Scientist: The target is a VapC family toxin from a type II toxin-antitoxin system, and the design is a 63-residue minibinder.

The target's sequence: MKLVLDASVALSWLQLPSQTHSGQALAILEGLIDEPALVPLIWKLEVAQGALRIERSRQATPAMLAKFSTRLKRAPVVNEHRPATTWLPRCVALARQHALTVYDASYLELALWHDAALATFDKRLTQAAYACDLVVIGAEGPANRLESPGVRYGSRRAKSHRPGVTSPRTSSGMPAPPRGARRTRRRPAAAP

The starting binder's sequence: MEIRIDSFETKDGDKKYRRFRVGPVDENGEFDFDNAFVIIAPEGKVEEAEEMADAIFDALLDQ

The predicted pose of the binder on its target:
């Protein structure tokens, strides 16, 4: 399944102390080595504008900004190249329907065009993609923690080789691509 | 660090969805929700979403 990447995910690669989703954002970046993400034309401008705002508010050190710039240059993303006459009217219609900005609707339109999953930390965009029957990849937040678990269908766990470390190695380089290890059965094993 | 993947059925009105939660757990077996992923899939896309959840699980194990 193809993946559309929201600018909010990329901005979390800065790893600011105020960011609660940096681990998730970095894991998404590592997965892109095998399958590049799709982004609308506005994506690079939105990421650059977000990074500049963070710089101007002095939330990030020069070293963090330099590391972020390196990650951004290396990020395996592919722009959609359709002429604007094919996507812009659809973006405007989706923006009206879902109470989004036209910029946010461009991510939704791209995901619908490709029948792709959408990775985003934005609540409104998450709700819109959900309403459009797309697969959504997001982060747990306070608003989402009250979701009823319903019926539990499966649980699986394993231990990492790197105990006591949350994610320092992924911030310093590109690890080896994850292997598709789909050989294990999903079964109800243990509840949290 | 221990990584867990859970899956649940959830509902929004008459629509059914599959939710996958993937992430590290603490010593008490509770998710670190600040580092957990949620993948929400409509009916008909559950298999594809499970493949994505598995890829995230494997990526977290390699960290």
């Amino acid at each position: 399944m193809k993946l559309v990447l929201d600018a909010s995910v990329a901005l979390s690669w800065l790893q600011l102390p105020s960011q609660t989703h940096s681990g998730q954002a970095l894991a998404i970046l590592e997965g892109l080595i095998d399958e590049p993400a799709l982004v609308p034309l506005i994506w690079k401008l939105e990421v650059a504008q977000g990074a500049l705002r963070i710089e101007r508010s002095r939330q990030a050190t020069p070293a963090m900004l330099a590391k972020f710039s390196t990650r951004l240059k290396r990020a395996p993303v592919v722009n959609e190249h359709r002429p604007a006459t094919t996507w812009l009217p659809r973006c405007v219609a989706l923006a009206r329907q879902h109470a989004l900005t036209v910029y946010d609707a461009s991510y939704l339109e791209l995901a619908l065009w490709h029948d792709a999953a959408l990775a985003t930390f934005d609540k409104r965009l998450t709700q819109a993609a959900y309403a459009c029957d797309l697969v959504v990849i997001g982060a747990e937040g306070p608003a989402n923690r009250l979701e009823s678990p319903g019926v539990r269908y499966g649980s699986r766990r394993a231990k990492s080789h790197r105990p006591g470390v949350t994610s320092p190695r992924t911030s310093s380089g590109m690890p080896a691509p994850p292997r598709g290890a789909r050989r294990t059965r999903r079964r109800p094993a243990a509840a949290p | 660090m221990e990584i867990r993947i859970d899956s649940f059925e959830t509902k929004d009105g008459d629509k059914k969805y599959r939710r996958f939660r993937v992430g590290p757990v603490d010593e008490n077996g509770e998710f670190d929700f600040d580092n957990a992923f949620v993948i929400i899939a409509p009916e008909g896309k559950v298999e594809e979403a499970e493949e994505m959840a598995d890829a995230i699980f494997d990526a977290l194990l390699d960290q």

Where is the site?

Colleague: The binder's first strand pairs with the target stretch from Val151 to Ser160, and its third strand with the stretch from Val136 to Glu140. Nearby target helices, carrying Gln24 and Tyr130, add to the site. The structures and all effects on binding are a prediction model's estimates, presumably reasonable but not measured.

Scientist: Each round is compared with the parent, the best design so far. What does Gly29Lys do in the first?

Colleague: It is expected to make little difference, so the parent stays. Neither glycine nor lysine keeps hold of the target from this binder loop. The pose shifts and binder Glu2 loses its salt bridge to target Arg157, at no evident cost.

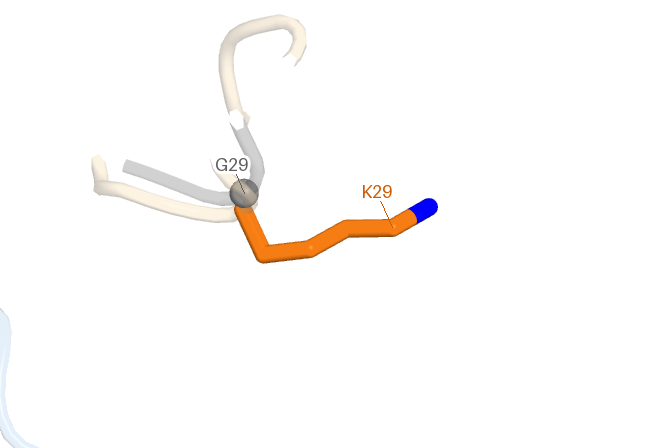
Gly29Lys is shown with the old binder laid onto the new pose, the old residue gray and the new orange, with no target residue (blue in other close-ups) near enough to draw. Each close-up shows one of several predicted models, with close polar atoms joined by dashes; the text counts only contacts that most of the models share.

Scientist: What about Glu2Leu with Glu9Asp?

Colleague: Predicted binding is about the same, and neither is kept. Both lie on the binder's first strand. Leu2 trades the salt bridge with target Arg157 for packing against Ser155. Glu9 had a backbone hydrogen bond to target Val151 and rested on Tyr153, whereas the shorter Asp9 only grazes target Arg145 and Leu146 in a shifted pose.

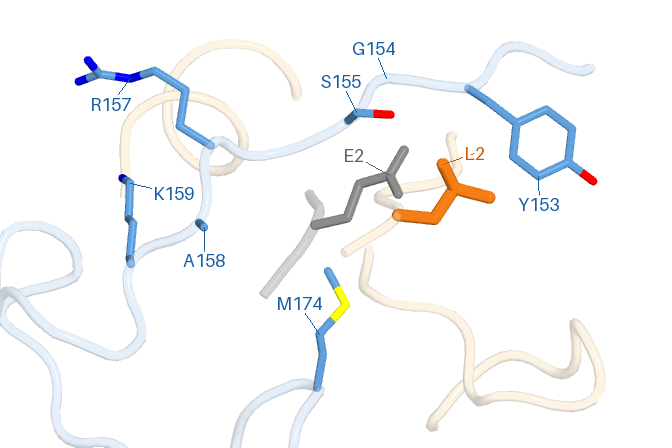
Glu2Leu is shown with target residues including Ser155 and Arg157.

Scientist: And Glu9Gln?

Colleague: That is expected to be neutral, so Glu9 stays. Glutamine has glutamate's length without its charge. It preserves the contacts with target Val151 and Tyr153 and adds a hydrogen bond to that tyrosine, which apparently contributes little.

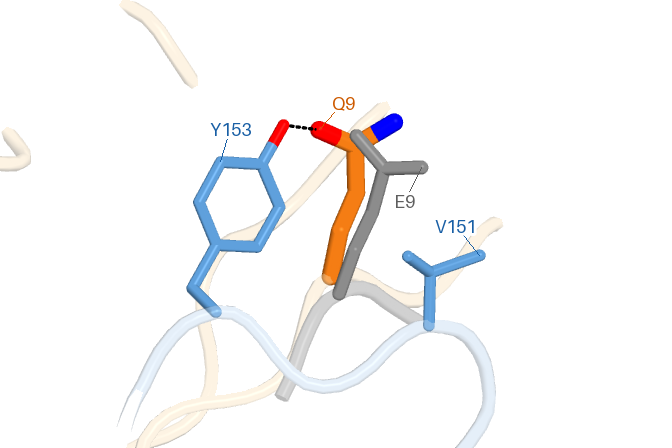
Glu9Gln is shown with target Val151 and Tyr153.

Scientist: How does Lys45Phe fare, in the loop before the binder's helix?

Colleague: It gives a poorer predicted binder and is dropped. Lys45 forms a salt bridge with target Asp115, donates a hydrogen bond to the backbone of Asp133 and lies against Val135. Phenylalanine touches target Val135 and Met1 but can make neither polar interaction. Nonpolar contact alone seems a poor substitute for the charged tip.

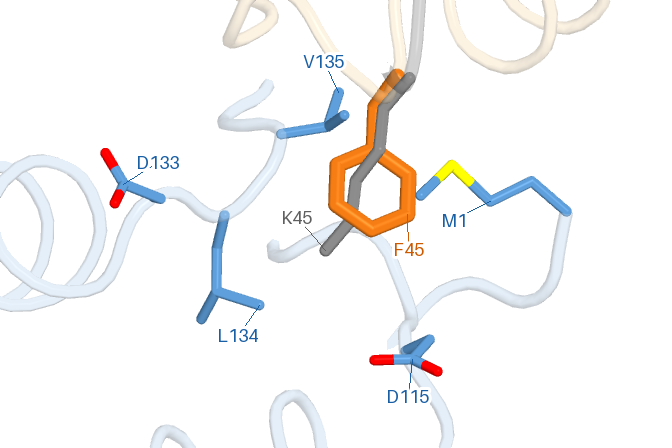
Lys45Phe is shown with target Met1, Asp115, Asp133, Leu134 and Val135.

Scientist: What happens with Phe8Ile and Lys45Glu together?

Colleague: They are expected to hurt badly, so the parent stands. Binder Phe8 lay against target Pro149 and Arg152, while the smaller isoleucine hardly reaches that stretch. Glu45 still touches target Val135, but loses lysine's polar bonds and puts a negative charge beside Asp115. Repulsion plausibly adds to the damage, though the two replacements' shares cannot be separated.

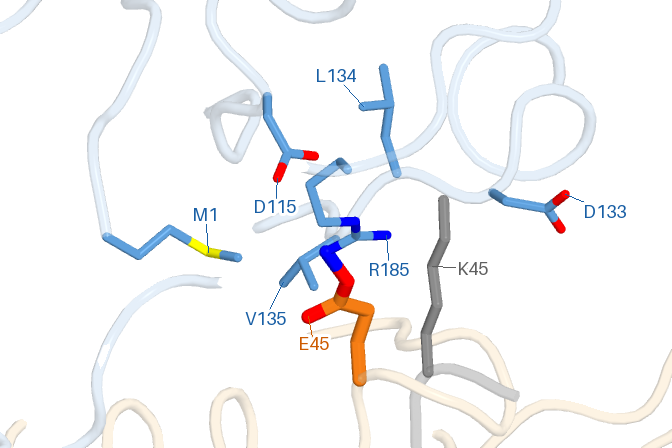
Lys45Glu is shown with target residues including Asp115, Asp133 and Val135.

Scientist: What about Val38Ile, on the third strand, with Asp54Asn, in the helix?

Colleague: This is a better predicted binder, and it becomes the parent. Ile38 keeps valine's backbone hydrogen bond to target Gly138 and its packing against Glu140, with a slightly larger side chain that also suits a strand. Asn54 makes a hydrogen bond to target Arg156 where aspartate made a salt bridge. Elsewhere, binder Met52 and Ala59 gain contact with target Leu3 and Ala27 respectively, and binder Asp12 gains a hydrogen bond to target Tyr130. The helix may be seated more snugly, but neither replacement can be credited alone.

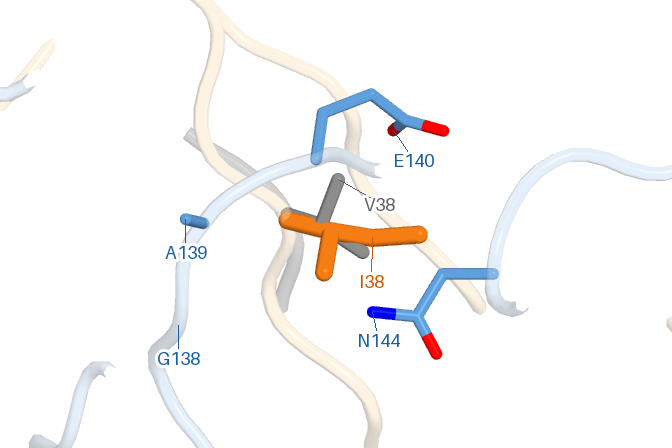
Val38Ile is shown with target Gly138, Ala139, Glu140 and Asn144.

Scientist: And Phe37Leu, also on the third strand?

Colleague: It is expected to help and is carried forward. In the parent, the ring rests only on target Gln24. Leucine keeps that contact and also reaches target Ile28 and Phe121, while binder Leu60 settles against target Gln24. The smaller, branched side chain probably fits this hydrophobic patch better than a flat ring, even though binder Ser7 loses a backbone bond to target Gly154.

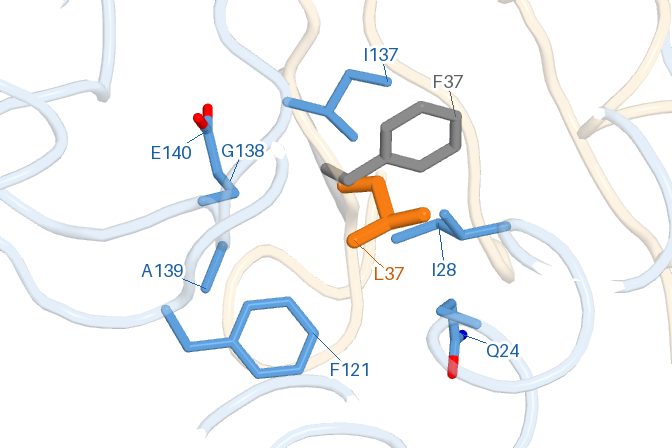
Phe37Leu is shown with target residues including Gln24, Ile28 and Phe121.

Scientist: What does Glu2Leu do by itself on this parent?

Colleague: It is expected neither to help nor to hurt, and is not kept. The salt bridge to target Arg157 goes, and leucine finds no lasting partner. The pose moves, breaking backbone bonds to target Ala158 and Ser160, which suggests that this end of the strand pairing is fairly forgiving.

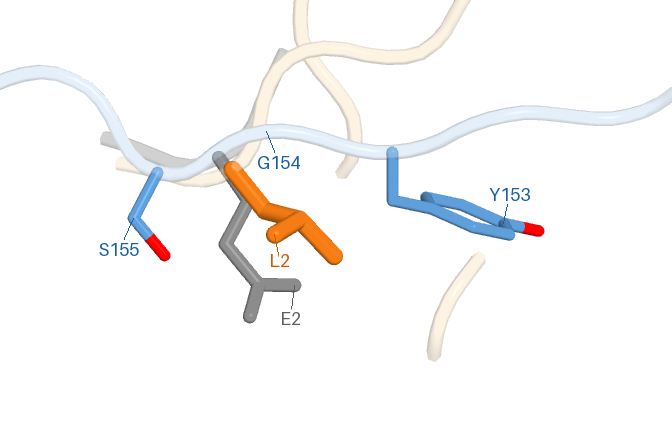
Glu2Leu is shown with target Tyr153, Gly154 and Ser155, the old binder laid onto the new pose.

Scientist: How about Asn35Ile with Asp58Arg?

Colleague: Predicted binding hardly changes, and the parent stays. Binder loop residue 35 bonds to target Gln24 through its backbone, which isoleucine can do too. At helix position 58, neither aspartate nor arginine holds a target contact. The first strand slips along its partner, so binder Ile3 pairs with target Arg156 instead of Ala158.

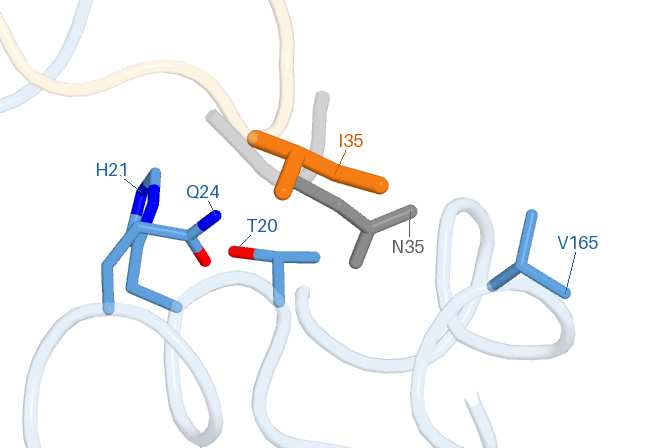
Asn35Ile is shown with target Thr20, His21, Gln24 and Val165.

Scientist: And Asp58Trp?

Colleague: It is a comparable predicted binder and is not adopted. Where aspartate had no stable partner, tryptophan lies along the target's proline-rich stretch from Pro175 to Pro178 and hydrogen-bonds to the backbone of Ala176. The first strand slips again. That target stretch may be too flexible to reward the extra contact.

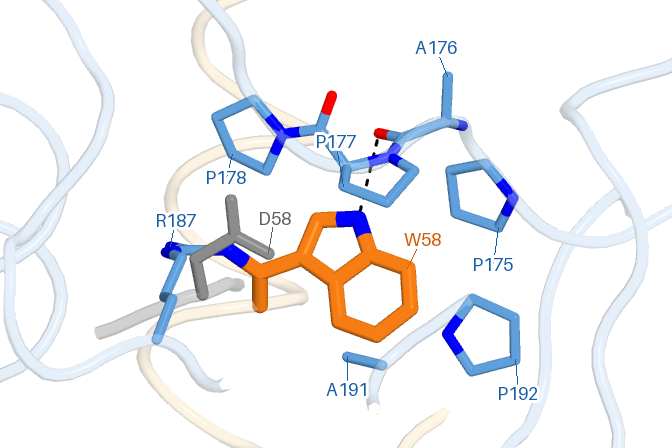
Asp58Trp is shown with target residues including Pro175, Ala176, Pro177 and Pro178.

Scientist: What comes of Ile3Leu with Phe57Ile?

Colleague: The expected effect is negligible, so both are left behind. Leu3 retains the backbone bond to target Ala158, which needs no particular side chain. In the helix, Phe57 leaned on target Arg156, which isoleucine only brushes. Gains elsewhere, including a salt bridge from binder Arg21 to target Glu140, may offset that.

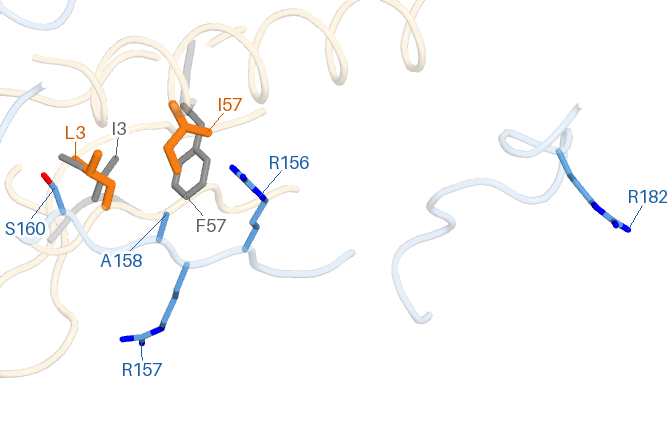
Ile3Leu and Phe57Ile are shown with target residues including Arg156, Arg157 and Ala158.

Scientist: What about Asp58Gln?

Colleague: Predicted binding stays level, and the parent remains. Like aspartate, glutamine has no persistent target contact, although the pose shifts and some first-strand backbone bonds go. With arginine and tryptophan also making little difference, binder position 58 seems indifferent to both charge and size.

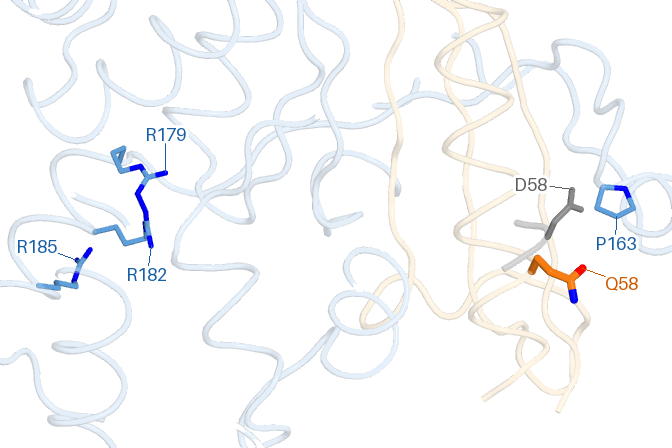
Asp58Gln is shown with target Pro163, Arg179, Arg182 and Arg185.

Scientist: How does Phe33Tyr do, in a binder loop?

Colleague: No real change in binding is expected, so phenylalanine stays. Its ring sits against target Glu140 and Arg145, while tyrosine keeps only the Glu140 contact. The added hydroxyl finds no hydrogen-bond partner on the target.

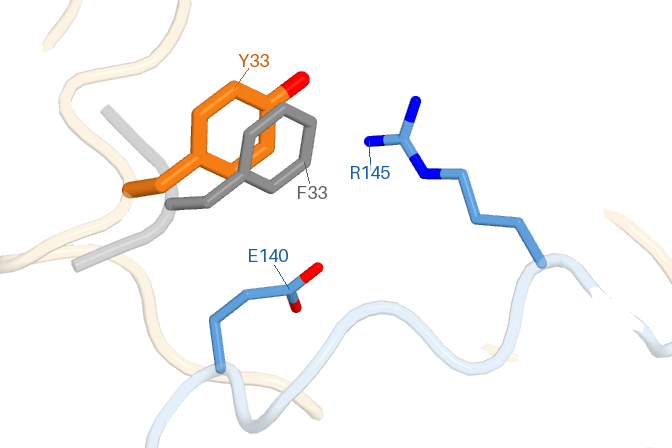
Phe33Tyr is shown with target Glu140 and Arg145.

Scientist: And Ile3Tyr with Asp12Trp, near opposite ends of the first strand?

Colleague: That pair is expected to hurt and is discarded. Tyr3 keeps the backbone bond to target Ala158 and adds contact with Ser160. Asp12 both touched and hydrogen-bonded to target Tyr130, which the bulky tryptophan merely skims. Binder Tyr17 also loses its hydrogen bond to target Asp133. Disruption of this polar patch is a plausible cause, but Tyr3 may contribute.

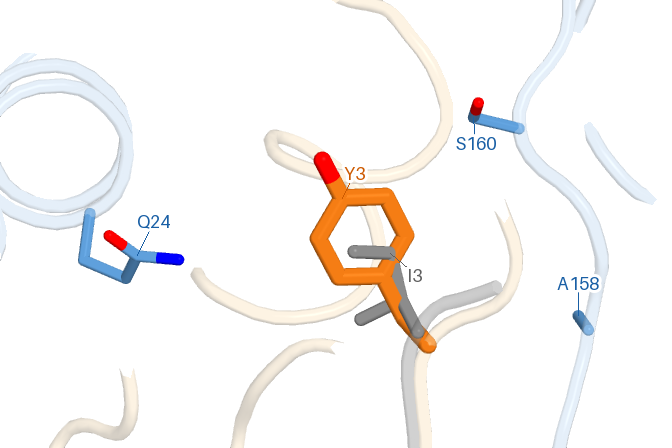
Ile3Tyr is shown with target Gln24, Ala158 and Ser160.

Scientist: What do Ile5Asp and Phe8Asp do on that strand?

Colleague: They make a poorer predicted binder, and neither is kept. Ile5 had a backbone bond and side-chain packing with target Arg156, and Phe8 rested on target Arg152. Aspartates might seem natural partners for arginines, yet neither holds a contact, and the pose shifts. These positions probably need nonpolar bulk against the arginines' long side chains, and aspartate is also a poor strand former.

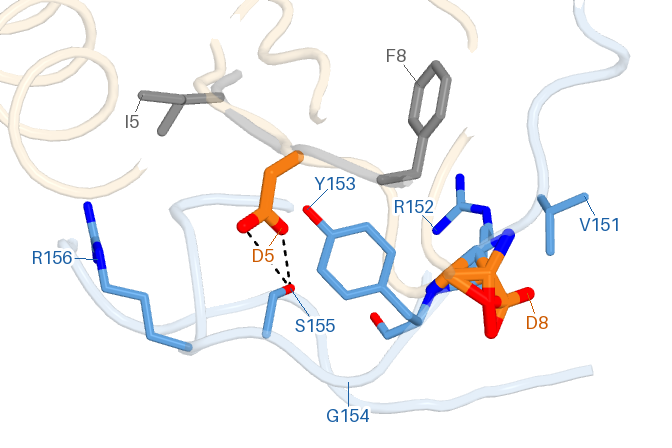
Ile5Asp and Phe8Asp are shown with target Val151 through Arg156, the old binder laid onto the new pose.

Scientist: What about Lys15Ile with Leu60Tyr?

Colleague: The pair is expected to leave binding much as it is, so the parent stands. On the second strand, Ile15 gives up lysine's salt bridge to target Asp133 and scarcely meets it. In the helix, Tyr60 keeps leucine's contact with target Ala27 but not Gln24. Binder Asp12 also loses its hydrogen bond to target Tyr130, so that bond alone seems not to be decisive.

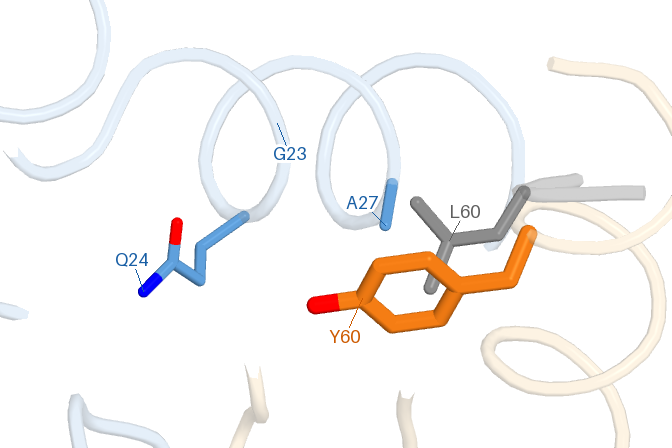
Leu60Tyr is shown with target Gly23, Gln24 and Ala27.

Scientist: Which design is best overall?

Colleague: The one carrying Phe37Leu, Val38Ile and Asp54Asn. It is a far better predicted binder than the start, and its interface is modelled with confidence.

Its sequence: MEIRIDSFETKDGDKKYRRFRVGPVDENGEFDFDNALIIIAPEGKVEEAEEMANAIFDALLDQ

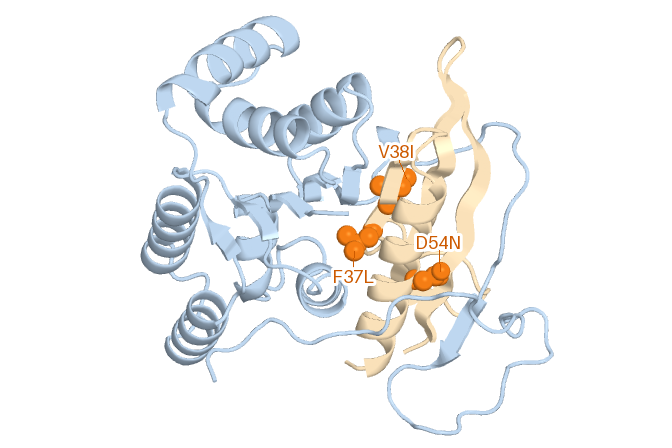
The whole final complex is shown with the target pale blue, the binder pale orange and the side chains that differ from the start as orange spheres.

Scientist: So what does this target want from a binder?

Colleague: The predictions favor two binder strands paired with the target's backbone, supported by well-fitted nonpolar side chains. On the third strand, they prefer leucine to phenylalanine at 37, against target Gln24, Ile28 and Phe121. They favor branched Ile38 together with neutral, polar Asn54, and a positive lysine at 45 beside target Asp115. On the first strand, they favor keeping hydrophobic Ile5, aromatic Phe8 and small, polar Asp12, though that evidence comes from paired replacements.

They argue against phenylalanine or glutamate at binder position 45, aspartates at 5 and 8 together, and large aromatics at 3 and 12 together. The replacements tried at 2, 9, 29, 33 and 58 change little, even when they add contacts. Predicted binding seems to depend more on fit and charge at a few positions than on simply touching more of the target.